The starting design is an antibody Fv that sits across a helical stretch of its target, an adhesin, and reaches onto the neighboring strands and loops.

Target sequence: MKTGDAESGWVHVQNRHFSGKANASQFSISEAEAKAILSSPDVSKIPINNTRSSYNKVTGQTYTLYERVITLDKNIGVDKFNGKPTNTITILTDKHGNLVTATPGRIK

Starting design: VH: QVQLVQSGAEVKKPGASVKVSCKGSGYTFTYSEMHWVRQAPGQRLEWIGEIFPAELDIRYNQKFKGRVTLTVDISASTAYMELSSLRSEDTAVYYCARENPVIPALEIWGQGTLVTVSS VL: DVVMTQSPLSLPVTPGEPASISCRSSQSVLSNKGYTYLNWYLQKPGQSPQLLIYGASNRASGVPDRFSGSGSGTDFTLKISRVEAEDVGVYYCMQNFYIQSTFGQGTKVEIK

In silico complex, binder last:
């Protein structure tokens, strides 16, 4: 799995999950390490955990996000829902494999 | 060019609900937080909440929690704010605003939607 | 919640003169990554707000050089080096560091 279109997906991860803001789960690893994990070809081998689809009746188009969950052997961030360290990253991609976002912990 | 276009003015009675829409264009809708802000006549700007469409990650101002619901329709690039159990104090202009993914600030604002609550 | 306190609340100015608006937050808005989540907006009469300053000191695209922001932690200042007639309106500081974003009360700048 690769970074998003024009780096938009990675830029969003950077701005939301490396911000230090209390409103989102925060990575505790470096940006370089997180980007390496998210860019690894091994990500595409992880089974899709869930999907989210939205159908536009006017255009006939379906927009689908594909969720994958990575569990690592070390803590990589803080989960906003419980405030505790987590070893889990949730990754969303579009149908072309472009990164949409990635967050420490799970998406509820 | 990034634009946010909101639904038209609403007149409501106390106890009713209102749902304001905000259609985004010129950017990737899923990559940006959408904020909602209101301004009662002669009053300061008041933050209502935010939603990140890709994660459905929602934050509410505690003042409105229980009465406000933020949703998105990703395929239509549209955000919605629904406010229930309306009171006369909810009369205000309601704005949507897009947070820029690089600049963590409300860079682009909708034109505003006047909601009038009167008996 | 973080309270944002602006001073003054009303600022009559003469065109060509400098203006200065203060904003104080009840808690620090500086992240452990070194970014300051303090923004300034201008709402001109009858218009939607527009972004002037982000990160305490960075001008948004298209904002004239006469606007500058400074400060850190809890104390912030917006300066207009030479006020022009088009600068009238209400100026708001805003923090978006905490779960609940908050605005200051607003400072009304008008020509006297």
């Amino acid at each position: 799995m690769k970074t998003g279109d024009a780096e938009s997906g990675w830029v969003h991860v950077q701005n939301r999950h490396f911000s230090g803001k209390a409103n989102a789960s925060q990575f505790s690893i470096s940006e370089a390490e997180a980007k390496a994990i998210l860019s690894s070809p091994d990500v595409s081998k992880i089974p899709i955990n869930n999907t989210r689809s939205s159908y536009n009746k006017v255009t006939g188009q379906t927009y689908t996000l594909y969720e994958r969950v990575i569990t690592l052997d070390k803590n990589i961030g803080v989960d906003k829902f419980n405030g505790k360290p987590t070893n889990t990253i949730t990754i969303l991609t579009d149908k072309h494999g472009n990164l949409v976002t990635a967050t420490p912990g799970r998406i509820k | 060019q990034v634009q946010l276009v909101q639904s038209g003015a609403e007149v409501k009675k106390p106890g009713a609900s209102v749902k304001v829409s905000c259609k985004g264009s010129g950017y990737t809708f899923t990559y940006s937080e959408m904020h909602w802000v209101r301004q009662a006549p002669g009053q300061r700007l008041e933050w209502i909440g935010e939603i990140f469409p890709a994660e459905l990650d929602i934050r509410y101002n505690q003042k409105f929690k229980g009465r406000v619901t933020l949703t998105v329709d990703i395929s239509a690039s549209t955000a919605y704010m629904e406010l229930s159990s309306l009171r006369s104090e909810d009369t205000a202009v309601y704005y949507c605003a897009r947070e820029n993914p690089v600049i963590p600030a409300l860079e682009i604002w909708g034109q505003g939607t006047l909601v009038t609550v009167s008996s | 919640d973080v309270v944002m306190t602006q001073s003054p609340l009303s600022l009559p100015v003469t065109p060509g003169e400098p203006a200065s608006i203060s904003c104080r937050s009840s808690q620090s808005v500086l992240s452990n990554k070194g970014y300051t989540y303090l923004n300034w907006y201008l709402q001109k009469p009858g218009q939607s707000p527009q972004l002037l300053i982000y990160g305490a000191s960075n001008r948004a695209s298209g904002v004239p050089d006469r606007f500058s922001g400074s400060g850190s932690g809890t104390d912030f200042t917006l300066k207009i080096s030479r006020v022009e007639a088009e600068d009238v309106g209400v100026y708001y500081c805003m923090q978006n560091f905490y779960i609940q974003s908050t605005f200051g009360q607003g400072t009304k700048v008008e020509i006297k």

All the structures and binding outcomes described here are computed, and none has been measured. Binder residues carry H: or L: for the heavy or light chain, target residues have no prefix, and numbering runs sequentially along each chain.

The heavy chain surrounds the target's helical R16 with salt bridges from H:E33, H:E55 and H:D57, and H:F52 rests against it. H:D57 also pairs with K80, and H:E99 with K21. H:Y31 lies against S8, G9 and V100, while H:T30 and the framework residue H:I74 meet Y63 on a strand. The light chain mostly follows the loop from K21 to N23.

In round 1, the H:V102->H variant is predicted to bind about as well as the start. This CDR-H3 position touches V11 with either valine or histidine, so the larger, more polar ring appears to add little. The start remains the working design, the one against which each swap is judged.

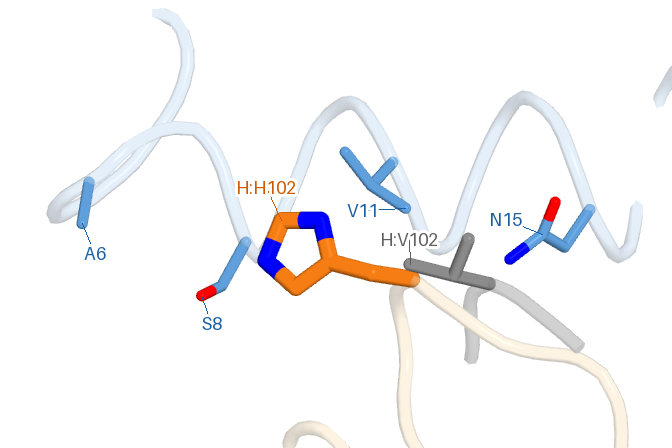
H:V102->H is shown near V11 and N15, with the old side chain gray, the new one orange and the target's residues blue. These views use one predicted model apiece and draw its polar contacts as dashes; the text follows the consensus of the predictions, so the two can differ.

In round 2, the predicted effect of H:E33->Y on binding is negative. The glutamate in CDR-H1 forms a salt bridge with R16, which a neutral, bulky tyrosine cannot do. The variant cannot be placed reliably on the target, so blaming the lost charge is an inference. H:E33 stays.

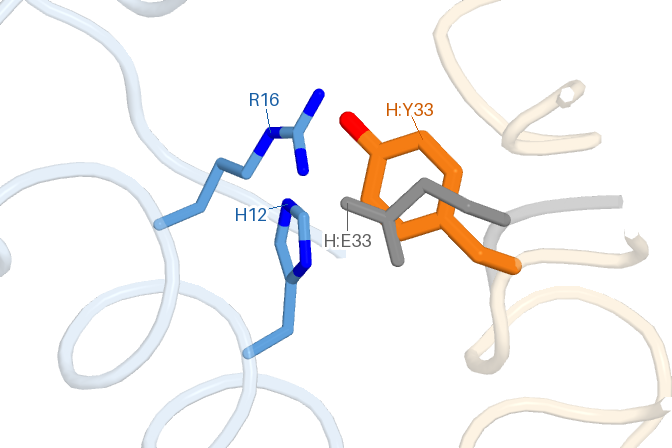
H:E33->Y is shown with H12 and R16.

For round 3's H:D57->E variant, we'd expect weaker binding than the working design's. From CDR-H2, the aspartate bridges to both R16 and K80. Glutamate keeps the charge but adds a methylene, which may put the carboxylate out of position, although there is no trustworthy structure to check. The swap is dropped.

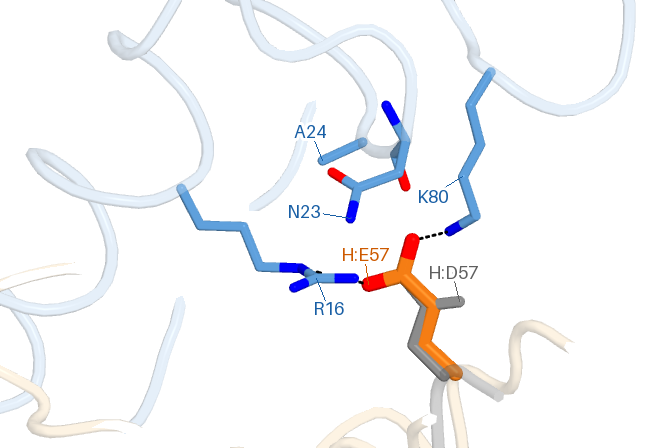
H:D57->E is shown with R16, N23 and K80.

Round 4 tries H:Y31->F, and modelled binding is essentially unchanged. The CDR-H1 ring still lies against S8, G9 and V100. Its hydrogen bonds to H12 and the backbone of the target's L99 disappear, as does one between H:D73 and S54. This suggests that the ring matters more here than the hydroxyl. The working design keeps tyrosine.

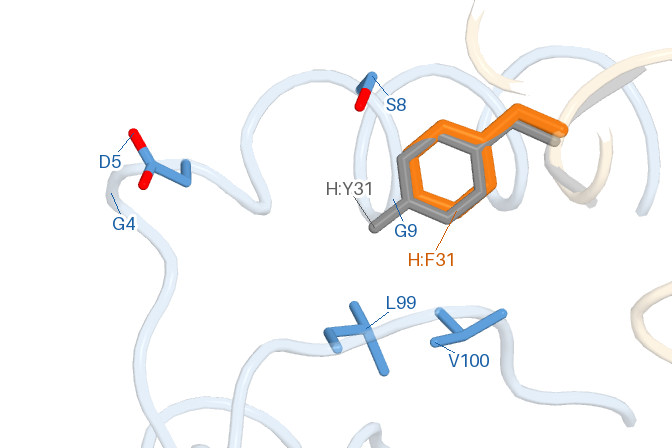
H:Y31->F is shown with the target's S8, G9, L99 and V100.

In round 5, the H:D57->L variant is predicted to bind less avidly than the working design. Leucine branches much as aspartate does, but it has no charge to offer R16 and K80. That is a plausible cause, though the variant's placement is uncertain. The swap is set aside.

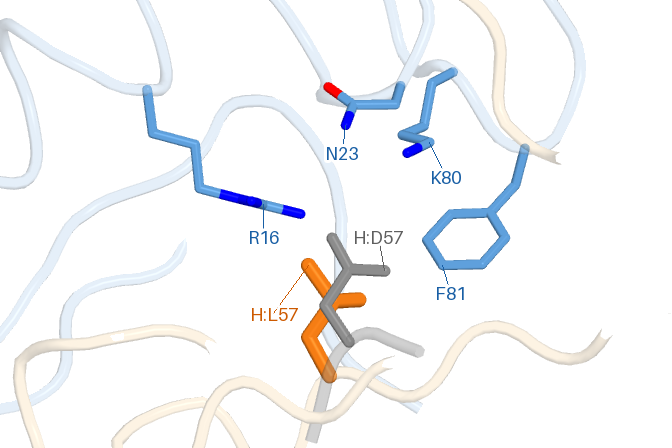
H:D57->L is shown with R16, K80 and F81.

In round 6, the computed effect of H:D57->N on binding is negative. Asparagine is close to aspartate in size and can still form hydrogen bonds, but it cannot replace the salt bridges. No dependable structure emerges, yet together with the glutamate and leucine results, this suggests that the site needs both negative charge and short reach. H:D57 stays.

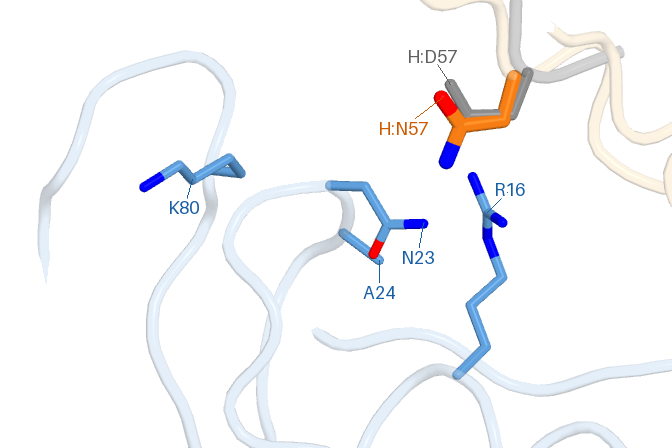
H:D57->N is shown with R16, N23 and K80.

For round 7's H:L56->F variant, we'd expect stronger binding than the working design's. The CDR-H2 leucine has no consistent contact with the target, whereas phenylalanine reaches R52 and L65 on the strands. A flat ring can lie along an arginine and bury surface against a leucine, which probably explains the gain.

Elsewhere, H:Y31 trades its backbone hydrogen bond to H12 for packing, L:S31 meets G20, L:F97 adds a backbone hydrogen bond with N23, and L:K33 leaves F18. H:F56 enters the working design.

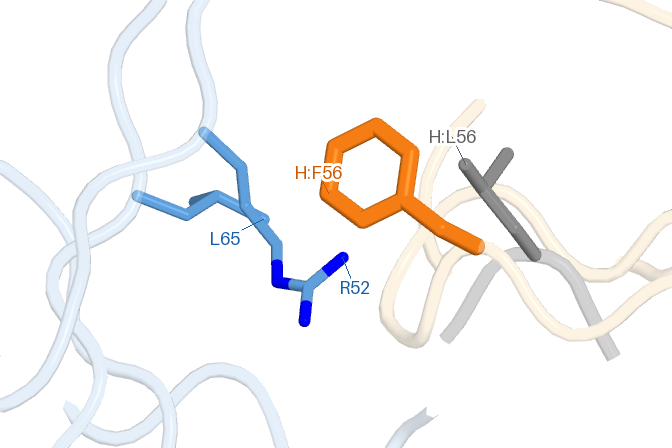
H:L56->F is shown with R52 and L65.

Round 8 tries L:F97->Y, and predicted binding is about the same. Either ring at this CDR-L3 position rests on K21 and A22. The backbone hydrogen bond with A22 persists, the one with N23 is lost, and the added hydroxyl finds no evident partner. The swap is not kept.

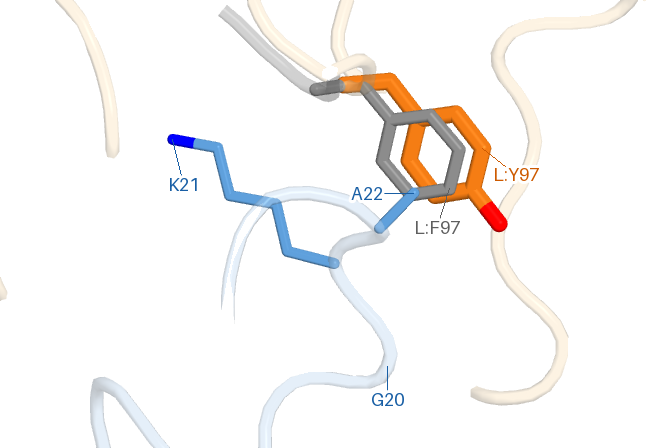
L:F97->Y is shown with G20, K21 and A22.

In round 9, the H:F52->Y variant is predicted to bind more avidly than the working design. Phenylalanine in CDR-H2 touches H12 and R16, while tyrosine keeps only the R16 contact, and H:Y31 gains a hydrogen bond to the backbone of V100. The new hydroxyl shows no bond of its own to the target, so the local contacts do not explain the gain; a small shift in seating might. H:Y52 is carried forward.

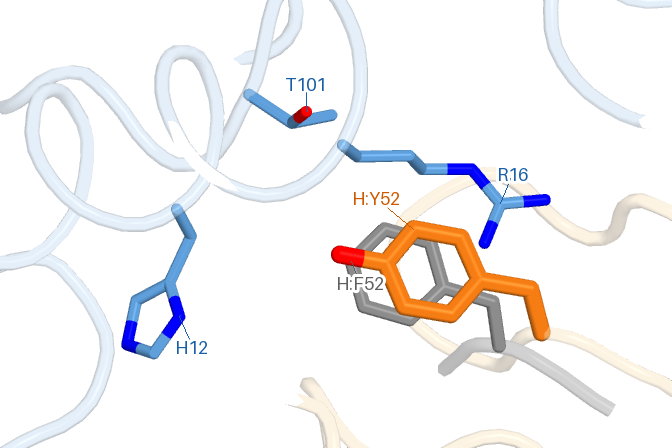
H:F52->Y is shown with H12, R16 and T101.

In round 10, the modelled effect of L:I99->L on binding is positive. Isoleucine in CDR-L3 only grazes A22, N23 and K80, but leucine settles against N23 and K80. Moving the branch one carbon outward seems to fit these loops better. H:E33 also gains a salt bridge with K21, although H:R59 loses its hydrogen bond to N23 and its packing against K80, and H:S75 loses a backbone hydrogen bond to N56. L:L99 joins the working design.

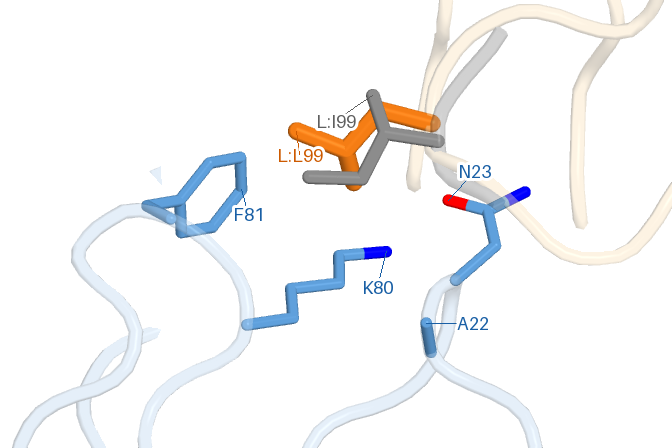
L:I99->L is shown with A22, N23 and K80.

For round 11's H:T30->I + L:F97->H variant, we'd expect stronger binding than the working design's. In CDR-H1, threonine by now only brushes Y63, and isoleucine lightly touches both Y63 and V100. In CDR-L3, histidine preserves the packing and backbone bonds along K21 to N23 and adds a hydrogen bond to the backbone of A22, something a phenyl ring cannot do.

H:D73 also gains a hydrogen bond to N56, and L:K33 meets G20. The histidine's new bond is an appealing explanation, but neither swap is tested alone, so the credit belongs to the pair. Both are kept.

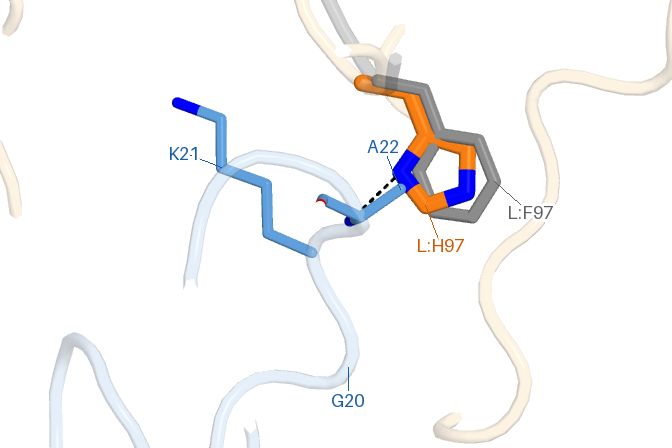
L:F97->H is shown with G20, K21 and A22.

Round 12 tries H:Y31->S + H:Y52->R, and predicted binding is severely impaired. In the working design, H:Y31 rests on H12 and V100 and bonds to the V100 backbone, while H:Y52 lies against R16. Serine is probably too small to fill the first site, and arginine would bring positive charge next to R16. With no reliable structure, the damage cannot be divided between them. Both tyrosines stay.

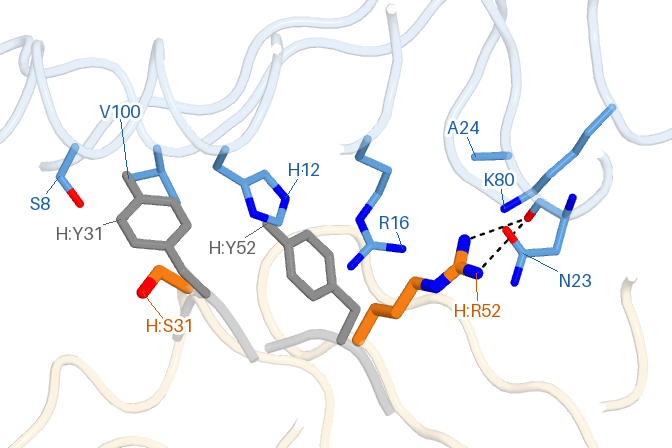
H:Y31->S + H:Y52->R is shown with H12, R16 and V100.

In round 13, the H:D57->Y variant is predicted to bind far less avidly than the working design. Tyrosine lies against K80 and F81 but gives up the salt bridges to R16 and K80. The bridge from H:E33 to K21 and a hydrogen bond from H:E50 to N23 go too. Some packing is gained elsewhere and H:R59 no longer sits near the like charge of K80, but this apparently cannot repay the lost polar contacts. Aspartate is retained.

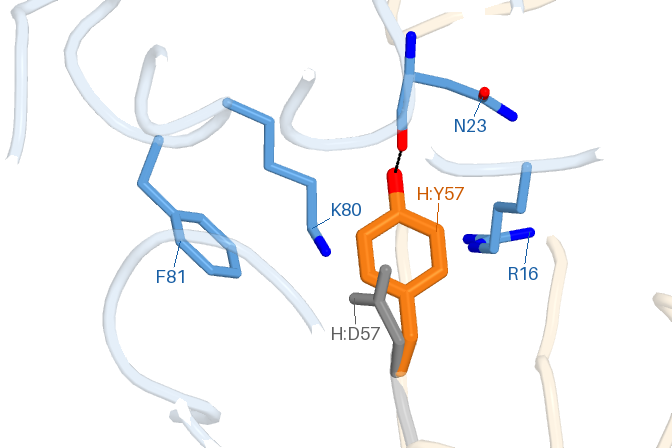
H:D57->Y is shown with R16, K80 and F81.

In round 14, the computed effect of H:F56->R + L:S31->L on binding is strongly negative. At this stage H:F56 lies along R52, S53 and S54, and L:S31 in CDR-L1 sits against G20. Arginine could repel R52, and leucine could crowd the loop at G20. Both ideas are conjecture, since the swaps come together and the complex is not modelled with confidence. Neither is kept.

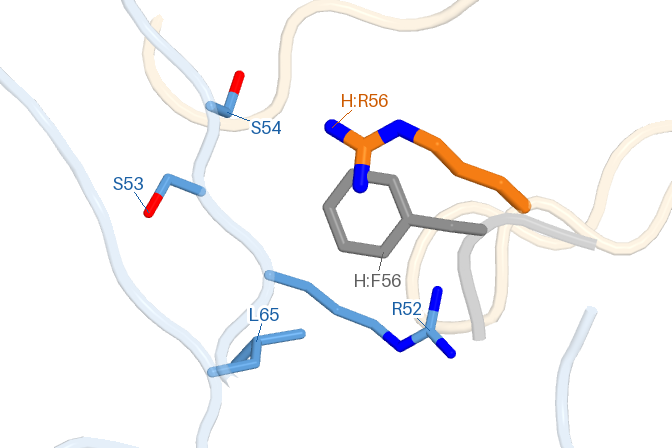
H:F56->R is shown with R52, S53 and S54.

For round 15's H:F56->Y + L:L99->S variant, we'd expect much weaker binding than the working design's. Tyrosine keeps the R52 contact but loses S53 and S54, while serine gives up K80 and only skims N23. H:D73 also lets go of N56 and H:R59 of F81, and new hydrogen bonds to N23 from H:E33 and H:R59 do not appear to compensate. Poorer packing at either swapped site could be responsible, and both swaps are dropped.

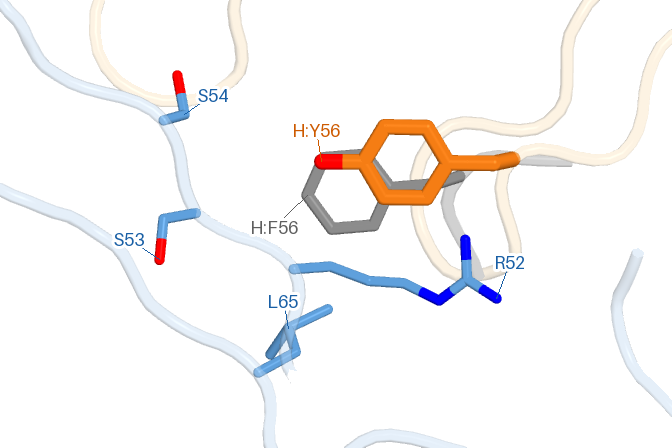
H:F56->Y is shown with R52, S53 and S54.

The best design overall is the working design from round 11, which carries H:T30->I + H:F52->Y + H:L56->F + L:F97->H + L:I99->L. It is predicted to bind far better than the start, and its interface is modelled with confidence.

Final design: VH: QVQLVQSGAEVKKPGASVKVSCKGSGYTFIYSEMHWVRQAPGQRLEWIGEIYPAEFDIRYNQKFKGRVTLTVDISASTAYMELSSLRSEDTAVYYCARENPVIPALEIWGQGTLVTVSS VL: DVVMTQSPLSLPVTPGEPASISCRSSQSVLSNKGYTYLNWYLQKPGQSPQLLIYGASNRASGVPDRFSGSGSGTDFTLKISRVEAEDVGVYYCMQNHYLQSTFGQGTKVEIK

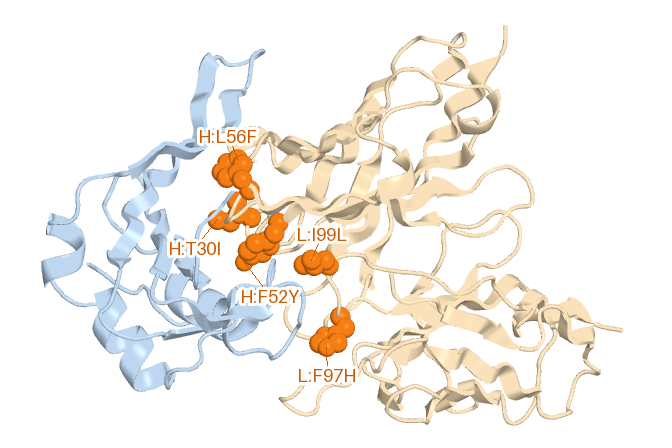
The whole final complex is shown with the target pale blue, the binder pale orange and the side chains that differ from the start as orange spheres.

Against this adhesin, the predictions favor acidic side chains facing R16, K21 and K80, supplied by H:E33, H:E55, H:D57 and H:E99. H:57 does best as aspartate, since the longer acid, the amide and both larger neutral residues all fall short. Around those charges they favor aromatic rings: tyrosine at H:31 against H12 and V100 (phenylalanine does about as well in the starting design), tyrosine at H:52 against R16, and phenylalanine at H:56 along the R52 strand.

On the light chain, they favor leucine at L:99 against K80 and a ring at L:97 whose backbone pairs with A22 and N23, with histidine there supported only alongside isoleucine at H:30. They argue against trading the acids at H:33 or H:57 for bulk. On the less direct evidence of paired swaps, they also warn against placing arginine beside R16 or R52, or shrinking H:31 or L:99 to serine.